# Changing a minibinder against a CHRD domain-containing protein

The target is a CHRD domain-containing protein from Aquimarina.

Target sequence, possibly a single domain: MKKSILVLLIVPFLLMNCSDDDDAIVEVSTTYTLNAVGDSGVSGTAKFVKINSTTTRIDVQLTGTPADGDHPMHIHKNDAATGGGIAITLTNVNGGTGTSTTTVTKLDDEGDVAGADINYEGLITYDGYINVHLSPTELATIVAQGNIGINVQ

Starting binder sequence: QPPTEEEVERIIEKNRDELIEFIGYSPNFKTEEAFVAYFKERYGPAWEEAARRIYERIKELAAQ

Predicted complex (target, then binder):
């Protein structure tokens, strides 16, 4: 005469645990380094996240920003050593949080010429770099900078 | 407080090329009123005249 209490205790425990490990979405992203310029003390990352076939989210996280800072930020053409004009205007970095989030589907317009569409694959192969400026009144002062796309080895 | 005329001229002179790009290529500054509103929100309503002067002067310089 054998009593199997042990079997009853195992089954319900295992079933409850499996249903909570569902459908994690695998993020497709590339992260670029933003280096301090001079003695700014401002550095961090720009993470390019593929949202869908047309849309990329660019998440910037910096440390060392002044608490009241408002930092214009752009993707420029060419590598940082060469320099170039603005390709994409990004959301200003909030100094208090050190963060910026921008949704990108296209390049900036150039005068009357509409900017071309650009997706995630286009951005991570783009010939560009990021500048982070000190403020809207001190745009000539770059506090952080980093190559992106094809300019990163 | 509003910036002095000297401070406004310094901003224009020292940041000329960057301001030309910032105003000319930003999707947020297609009009003078959008640029002025940006500066007023950032630096307060006393900056309205300074922001207009910066915008107008930079548009003149960009057209040269």
């Amino acid at each position: 005469m054998k009593k199997s209490i042990l079997v009853l205790l195992i089954v319900p425990f295992l079933l409850m645990n499996c249903s909570d490990d569902d459908d994690a979405i695998v993020e497709v992203s590339t992260t670029y380094t933003l280096n301090a310029v001079g003695d700014s003390g401002v550095s961090g990352t720009a993470k390019f996240v593929k949202i869908n076939s047309t849309t990329t989210r660019i998440d910037v996280q910096l440390t060392g920003t002044p608490a009241d800072g408002d930092h214009p930020m752009h993707i420029h053409k060419n590598d940082a050593a060469t320099g170039g004009g603005i390709a994409i205007t990004l959301t200003n970095v909030n100094g208090g949080t050190g963060t910026s989030t921008t949704t990108v589907t296209k390049l900036d317009d150039e005068g009357d010429v509409a900017g071309a569409d650009i997706n995630y694959e286009g951005l991570i192969t783009y010939d560009g770099y990021i500048n982070v400026h000190l403020s809207p009144t001190e745009l000539a002062t770059i506090v952080a900078q980093g190559n992106i796309g094809i300019n990163v080895q | 407080q509003p910036p002095t005329e000297e401070e406004v001229e310094r901003i224009i002179e020292k940041n000329r090329d960057e301001l030309i790009e910032f105003i000319g290529y930003s999707p947020n500054f297609k009009t003078e009123e959008a640029f002025v509103a940006y500066f007023k929100e950032r630096y307060g309503p006393a900056w309205e005249e300074a922001a207009r002067r910066i915008y107008e002067r930079i548009k003149e310089l960009a057209a040269q």

However plausible they seem, all structures and binding effects here are computed predictions, not measurements.

## 1. Variant S26N/F39Y/A62K

In the binder, loop residue S26 grazes target T89, F39 in helix 2 rests against target P136 and T137, and A62 in helix 3 makes no lasting contact. Does S26N/F39Y/A62K do anything to binding at all?

Result: Yes, it is predicted to weaken it, so the starting design remains the parent sequence. The variant cannot be placed reliably on the target, and no single change can be blamed.

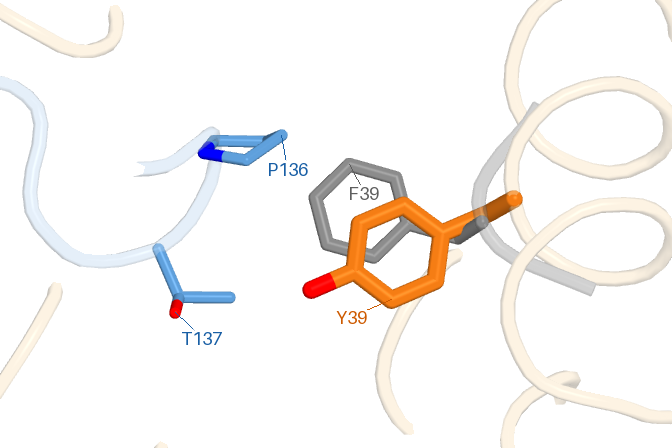
F39Y overlaid on the parent pose near target P136 and T137, with the old side chain gray, the new one orange and target residues blue. Here and below, any dashes link polar atoms that lie close in one sampled model; the discussion ignores those that don't recur across predictions.

## 2. Variant K14E

Binder K14, in helix 1, only brushes target A140. If we make K14E, do we lose affinity?

Result: Yes, predicted affinity falls, and no dependable bound structure emerges. The new negative charge may be repelled by nearby target E138.

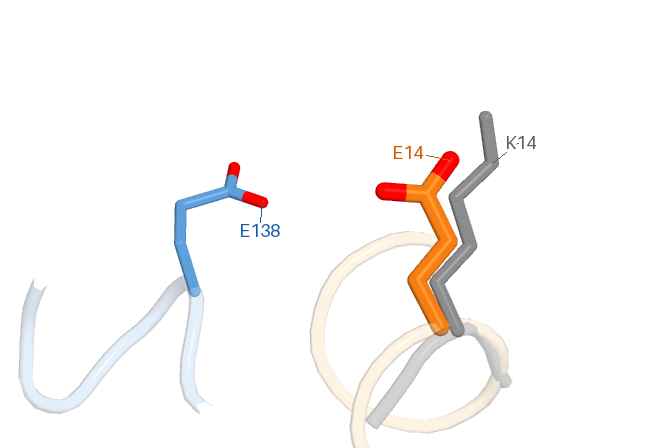
K14E overlaid on the parent pose, beside target E138.

## 3. Variant E18I/R42S/W47L

Binder E18 in helix 1 lies against target L139 and A140, R42 in helix 2 forms a salt bridge with target D70, and W47 in helix 3 touches target T137. Is E18I/R42S/W47L a better binder than the parent sequence?

Result: No, it is predicted to be a poorer binder, with an uncertain placement. Losing the charge pair or the broad tryptophan ring could matter, but the effects are not separated.

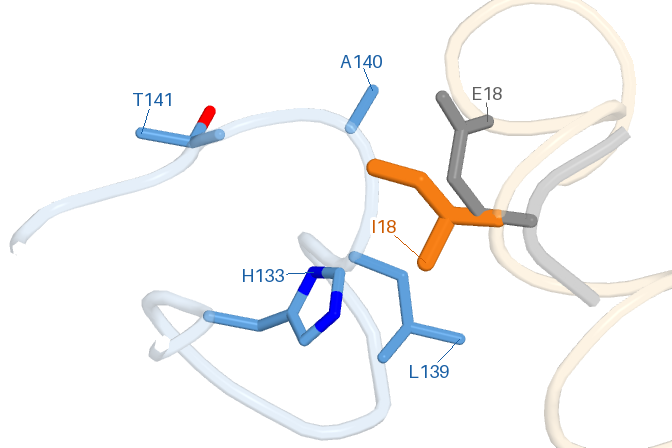
E18I overlaid on the parent pose, with target H133, L139, A140 and T141.

## 4. Variant N15H

Binder N15, in helix 1, hydrogen-bonds to the target backbone at T137, L139 and A140 and touches E138. Which direction does affinity move with N15H?

Result: Nowhere; predicted affinity stays about the same, and the parent sequence is kept. The binder sits differently, however, and H15 has no persistent target contact. The tie may reflect this other arrangement, so it does not show that histidine can do asparagine's job.

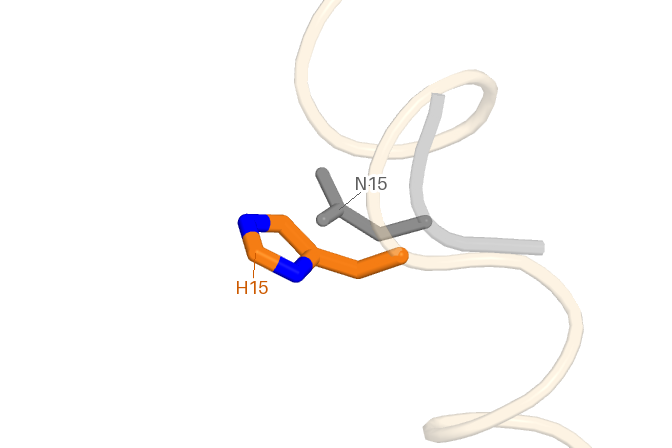
N15H, with the old binder overlaid on the new pose and no target residue near enough to draw.

## 5. Variant E18R/L19R/Y25F

In binder helix 1, E18 contacts target L139 and A140, and L19 also meets L139. Binder loop residue Y25 leans on target E110. How does E18R/L19R/Y25F alter the way the binder recognises the target?

Result: Predicted recognition worsens, and the model settles on no clear complex. Two arginines beside a nonpolar target leucine may be unfavorable, though losing the tyrosine hydroxyl could also contribute.

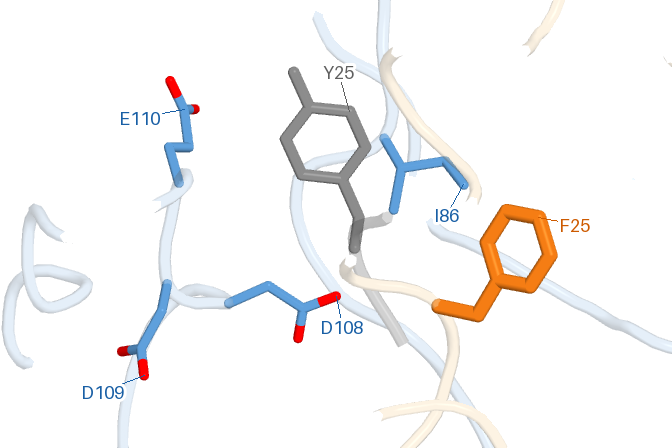
Y25F overlaid on the parent pose, with target I86, D108, D109 and E110.

## 6. Variant L19M

Binder L19, in helix 1, makes a hydrophobic contact with target L139. Is binding worse or better with L19M?

Result: Better, by prediction, and this variant becomes the parent sequence. M19 keeps the L139 contact. Elsewhere in the binder, K14 gains a salt bridge to target E138, N15 settles against target L139, and F22 trades target P72 for I86. Flexible, nonpolar methionine may let helix 1 seat itself more comfortably.

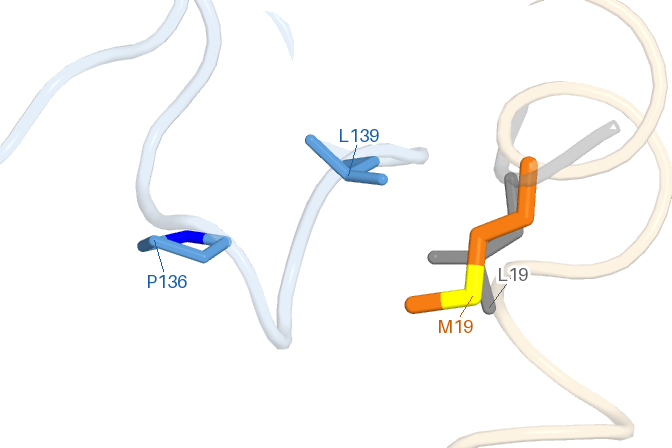
L19M with target P136 and L139.

## 7. Variant M19L/F39Y/A46K

Binder M19 touches target L139, F39 lies against target P136 and T137, and A46 in helix 3 has no regular partner on the target. Does M19L/F39Y/A46K do anything to binding at all?

Result: Yes, it greatly strengthens predicted binding, and this becomes the parent sequence. The restored L19 still meets L139. Y39 stays against P136 and hydrogen-bonds to its backbone, giving up T137, while K46 makes no stable contact. Binder K30 now reaches target D109, and binder R42 loses its close fit against target D70 but keeps the salt bridge.

The added hydrogen bond is a plausible cause, but no variant isolates it. F39Y is also part of the poorer variant 1, so the accompanying changes appear to matter.

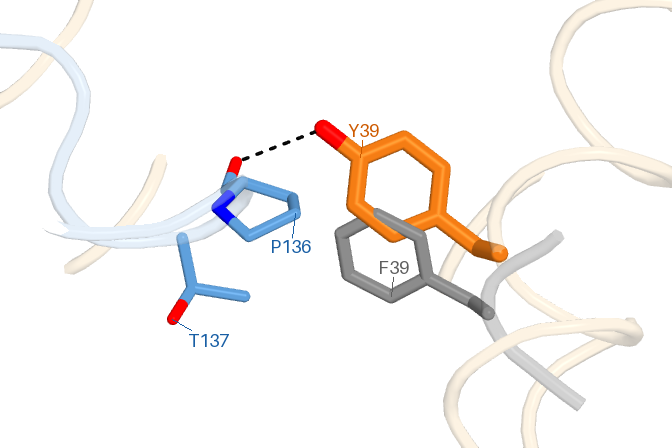
F39Y with target P136 and T137.

## 8. Variant K30H

Binder loop residue K30 rests against target D109. If we make K30H, do we lose affinity?

Result: Yes, predicted affinity falls sharply, leaving no trustworthy pose. Histidine is shorter than lysine and mostly uncharged, so it probably suits this acidic target loop less well.

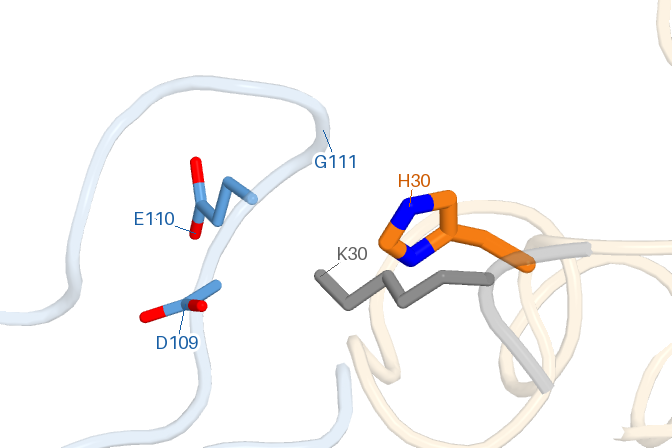
K30H overlaid on the parent pose, with target D109, E110 and G111.

## 9. Variant R10M/N15H/Y25T

In binder helix 1, R10 forms a salt bridge with target E138, and N15 bonds to the backbone of the same target loop. Binder Y25 contacts target I86 and E110. Is R10M/N15H/Y25T a better binder than the parent sequence?

Result: No, it is predicted to be a far poorer binder, and its contacts cannot be read reliably. A charge, an amide and an aromatic ring all go at once. N15H is neutral in variant 4, but that involves another parent sequence and does not clear it here.

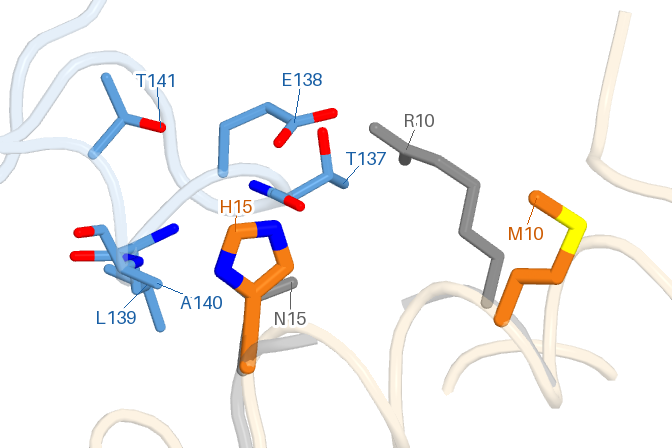
N15H and R10M overlaid on the parent pose, with target T137 through T141.

## 10. Variant N15W

Besides bonding to the backbone of target T137, L139 and A140, binder N15 nestles against target E138 and L139. Which direction does affinity move with N15W?

Result: Steeply downward in the prediction, with no convincing bound arrangement. Tryptophan is probably too bulky for this spot and unable to reproduce the small amide's hydrogen bonds.

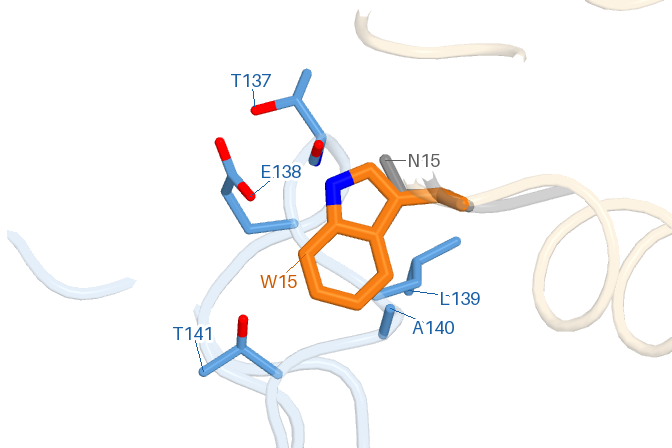
N15W overlaid on the parent pose, with target T137 through T141.

## 11. Variant K30P

K30 reaches from the binder's loop to target D109. How does K30P alter recognition of the target?

Result: Predicted recognition worsens greatly, and the binder's position is unresolved. Proline removes the positive charge and restricts the backbone, either of which could unsettle this contact.

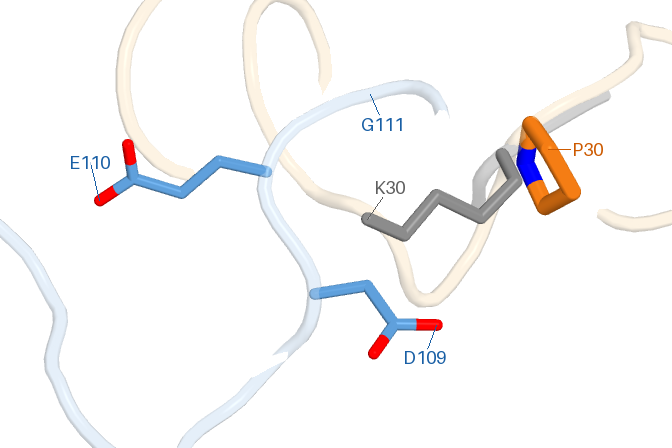
K30P overlaid on the parent pose, with target D109, E110 and G111.

## 12. Variant K30Y

Binder K30 offers target D109 a long, flexible, positively charged side chain. Is binding worse or better with K30Y?

Result: Much worse, by prediction, and no credible complex is found. Tyrosine supplies length but no charge. Together with the histidine and proline variants, this suggests that lysine's charge, flexibility or both matter here.

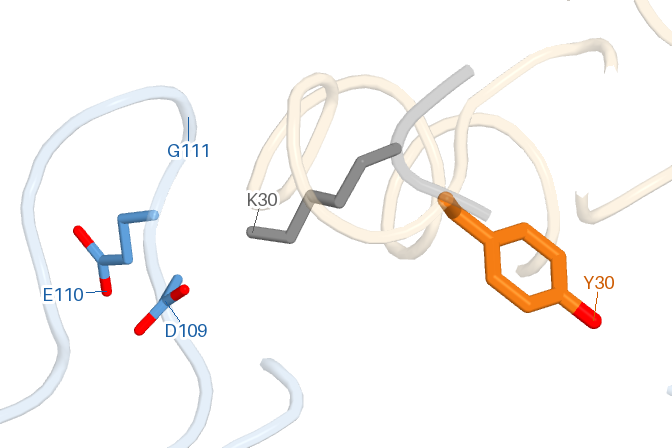
K30Y overlaid on the parent pose, with target D109, E110 and G111.

## 13. Variant P27R

Binder loop residue P27 sits against T89, on a target strand. Does P27R do anything to binding at all?

Result: Yes, it severely weakens predicted binding, and any new contacts are uncertain. Proline may hold the loop in a suitable shape while providing a compact contact that arginine cannot match.

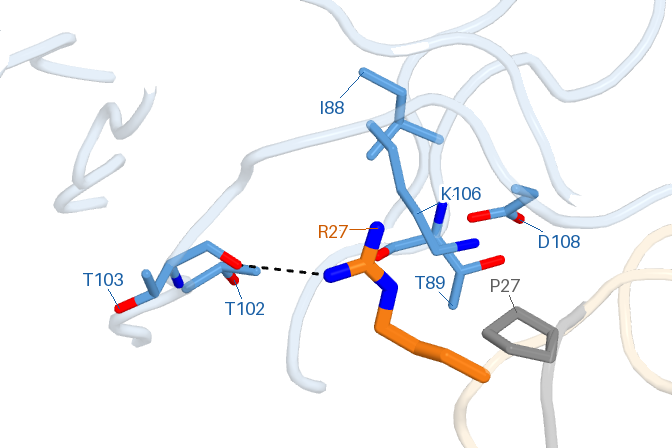
P27R with target I88, T89, T102, T103, K106 and D108.

## 14. Variant N15Q

Binder N15 presents its amide to the target backbone at T137, L139 and A140. If we make N15Q, do we lose affinity?

Result: Yes, expected affinity falls a long way, without a well-defined pose. Glutamine carries the same amide one carbon farther out, which suggests that these hydrogen bonds depend on exact reach.

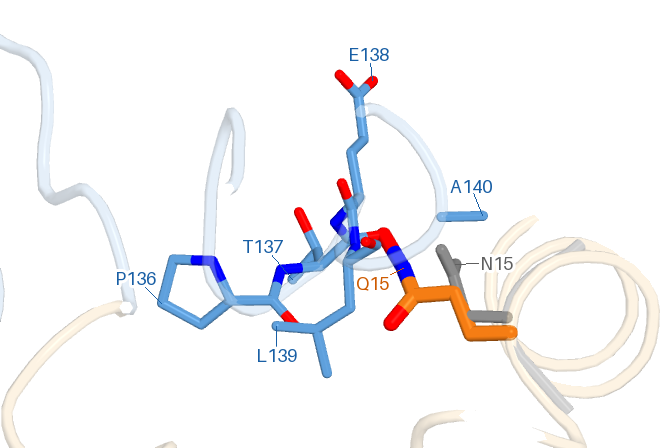
N15Q with target P136 through A140.

## 15. Variant I11R/F22R/R42K

In binder helix 1, I11 touches target T137, and F22 lies against target H74 and L139. Binder R42 pairs with target D70. Is I11R/F22R/R42K a better binder than the parent sequence?

Result: No, it is predicted to be a much poorer binder and has no reliable placement. Putting charges at two hydrophobic contacts seems more disruptive than R42K, which keeps its charge, but none of these changes is tested alone.

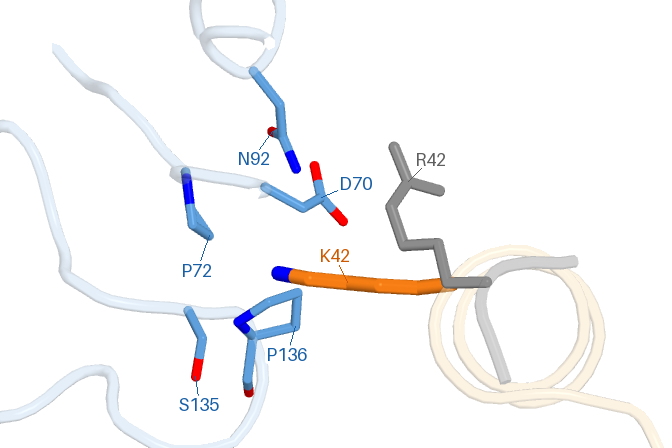
R42K overlaid on the parent pose, with target D70, P72, N92, S135 and P136.

## 16. Variant Y38I

Binder Y38, in helix 2, hydrogen-bonds to target N92 and rests on target P136. Which direction does affinity move with Y38I?

Result: Far downward, as computed, and the bound geometry is unclear. Isoleucine has neither a hydroxyl for N92 nor a flat ring to lay against proline, and either loss could be responsible.

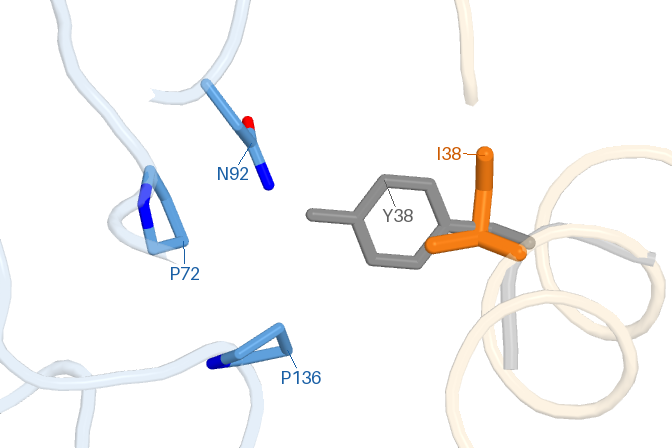
Y38I overlaid on the parent pose, with target P72, N92 and P136.

## 17. Variant E21L

Binder E21, in helix 1, makes only glancing contact with target H76, G84, G85 and I86. How does E21L alter recognition of the target?

Result: Predicted recognition improves, and E21L joins the parent sequence. L21 fits against target G85. In the binder's loop, S26 now hydrogen-bonds through its backbone to target T89, and also touches target D109 and bonds to its backbone. Leucine probably covers the glycine surface more readily than a carboxylate that must shed water, and may help the neighboring binder loop settle.

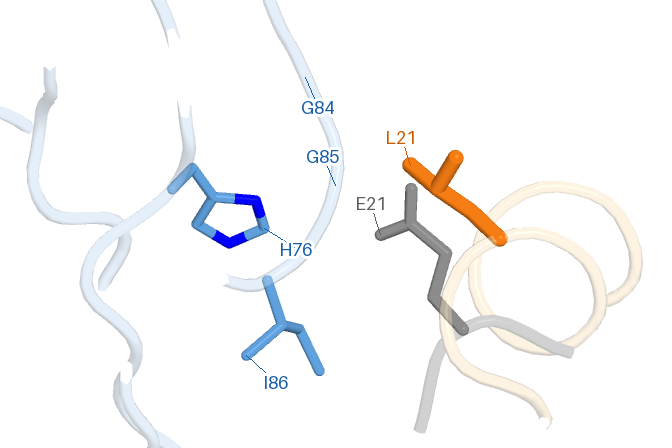
E21L with target H76, G84, G85 and I86.

## 18. Variant N15D

In this parent sequence, binder N15 still bonds to the backbone of target T137, L139 and A140. Is binding worse or better with N15D?

Result: Far worse in the prediction, with no secure placement. Aspartate matches asparagine in size, but its side chain cannot donate hydrogen bonds. Its charge may also be unwelcome beside the target's backbone carbonyls and E138.

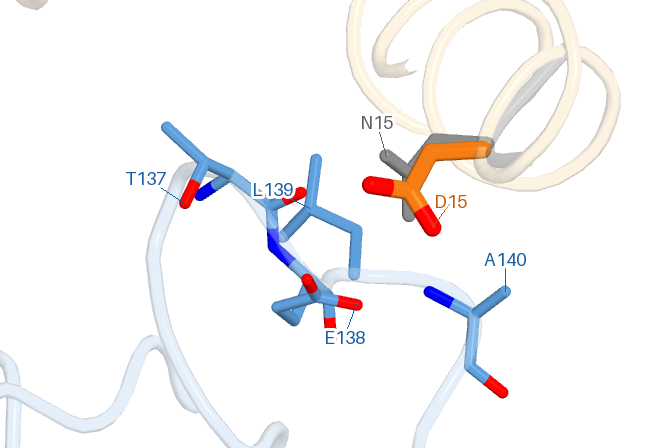
N15D overlaid on the parent pose, with target T137 through A140.

## What the target wants from a binder

The best design is variant 17, which carries E21L/F39Y/A46K relative to the start. It is predicted to bind far better than the starting design, through a confidently modelled interface.

Final binder sequence: QPPTEEEVERIIEKNRDELILFIGYSPNFKTEEAFVAYYKERYGPKWEEAARRIYERIKELAAQ

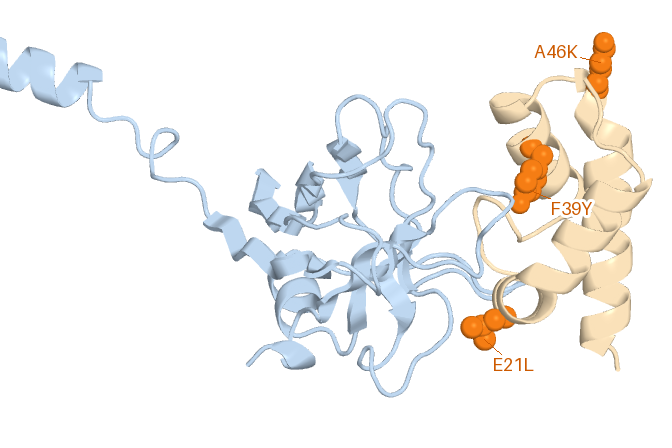
The final complex, with the target pale blue, the binder pale orange and side chains that differ from the start as orange spheres.

The predictions favor a close fit around the target loop from P136 to A140. Binder N15 bonds to its backbone, surrounded by contacts from I11, E18, L19, F22, Y43 and W47. Position 19 accommodates nonpolar leucine or methionine. Tyrosines at binder positions 38 and 39 each combine contact with target P136 and a hydrogen bond, although the benefit of Y39 is not separated from that of K46.

Around this core, the predictions favor leucine at binder position 21 against target G85, and proline at 27 against target T89. They also favor positive side chains facing the target's acids: binder R10 and K14 at E138, K30 at D109, and R42 at D70. Of these, only K14 and K30 are tested alone.

The predictions argue against replacing binder N15, where even close relatives fare badly and histidine only ties in a different pose. They also disfavor reversing the charge of K14, swapping K30 for a neutral residue, or giving up the rings of P27 and Y38. Arginine at the binder's hydrophobic positions 11, 19 and 22 looks best avoided too, though that evidence comes only from combined changes.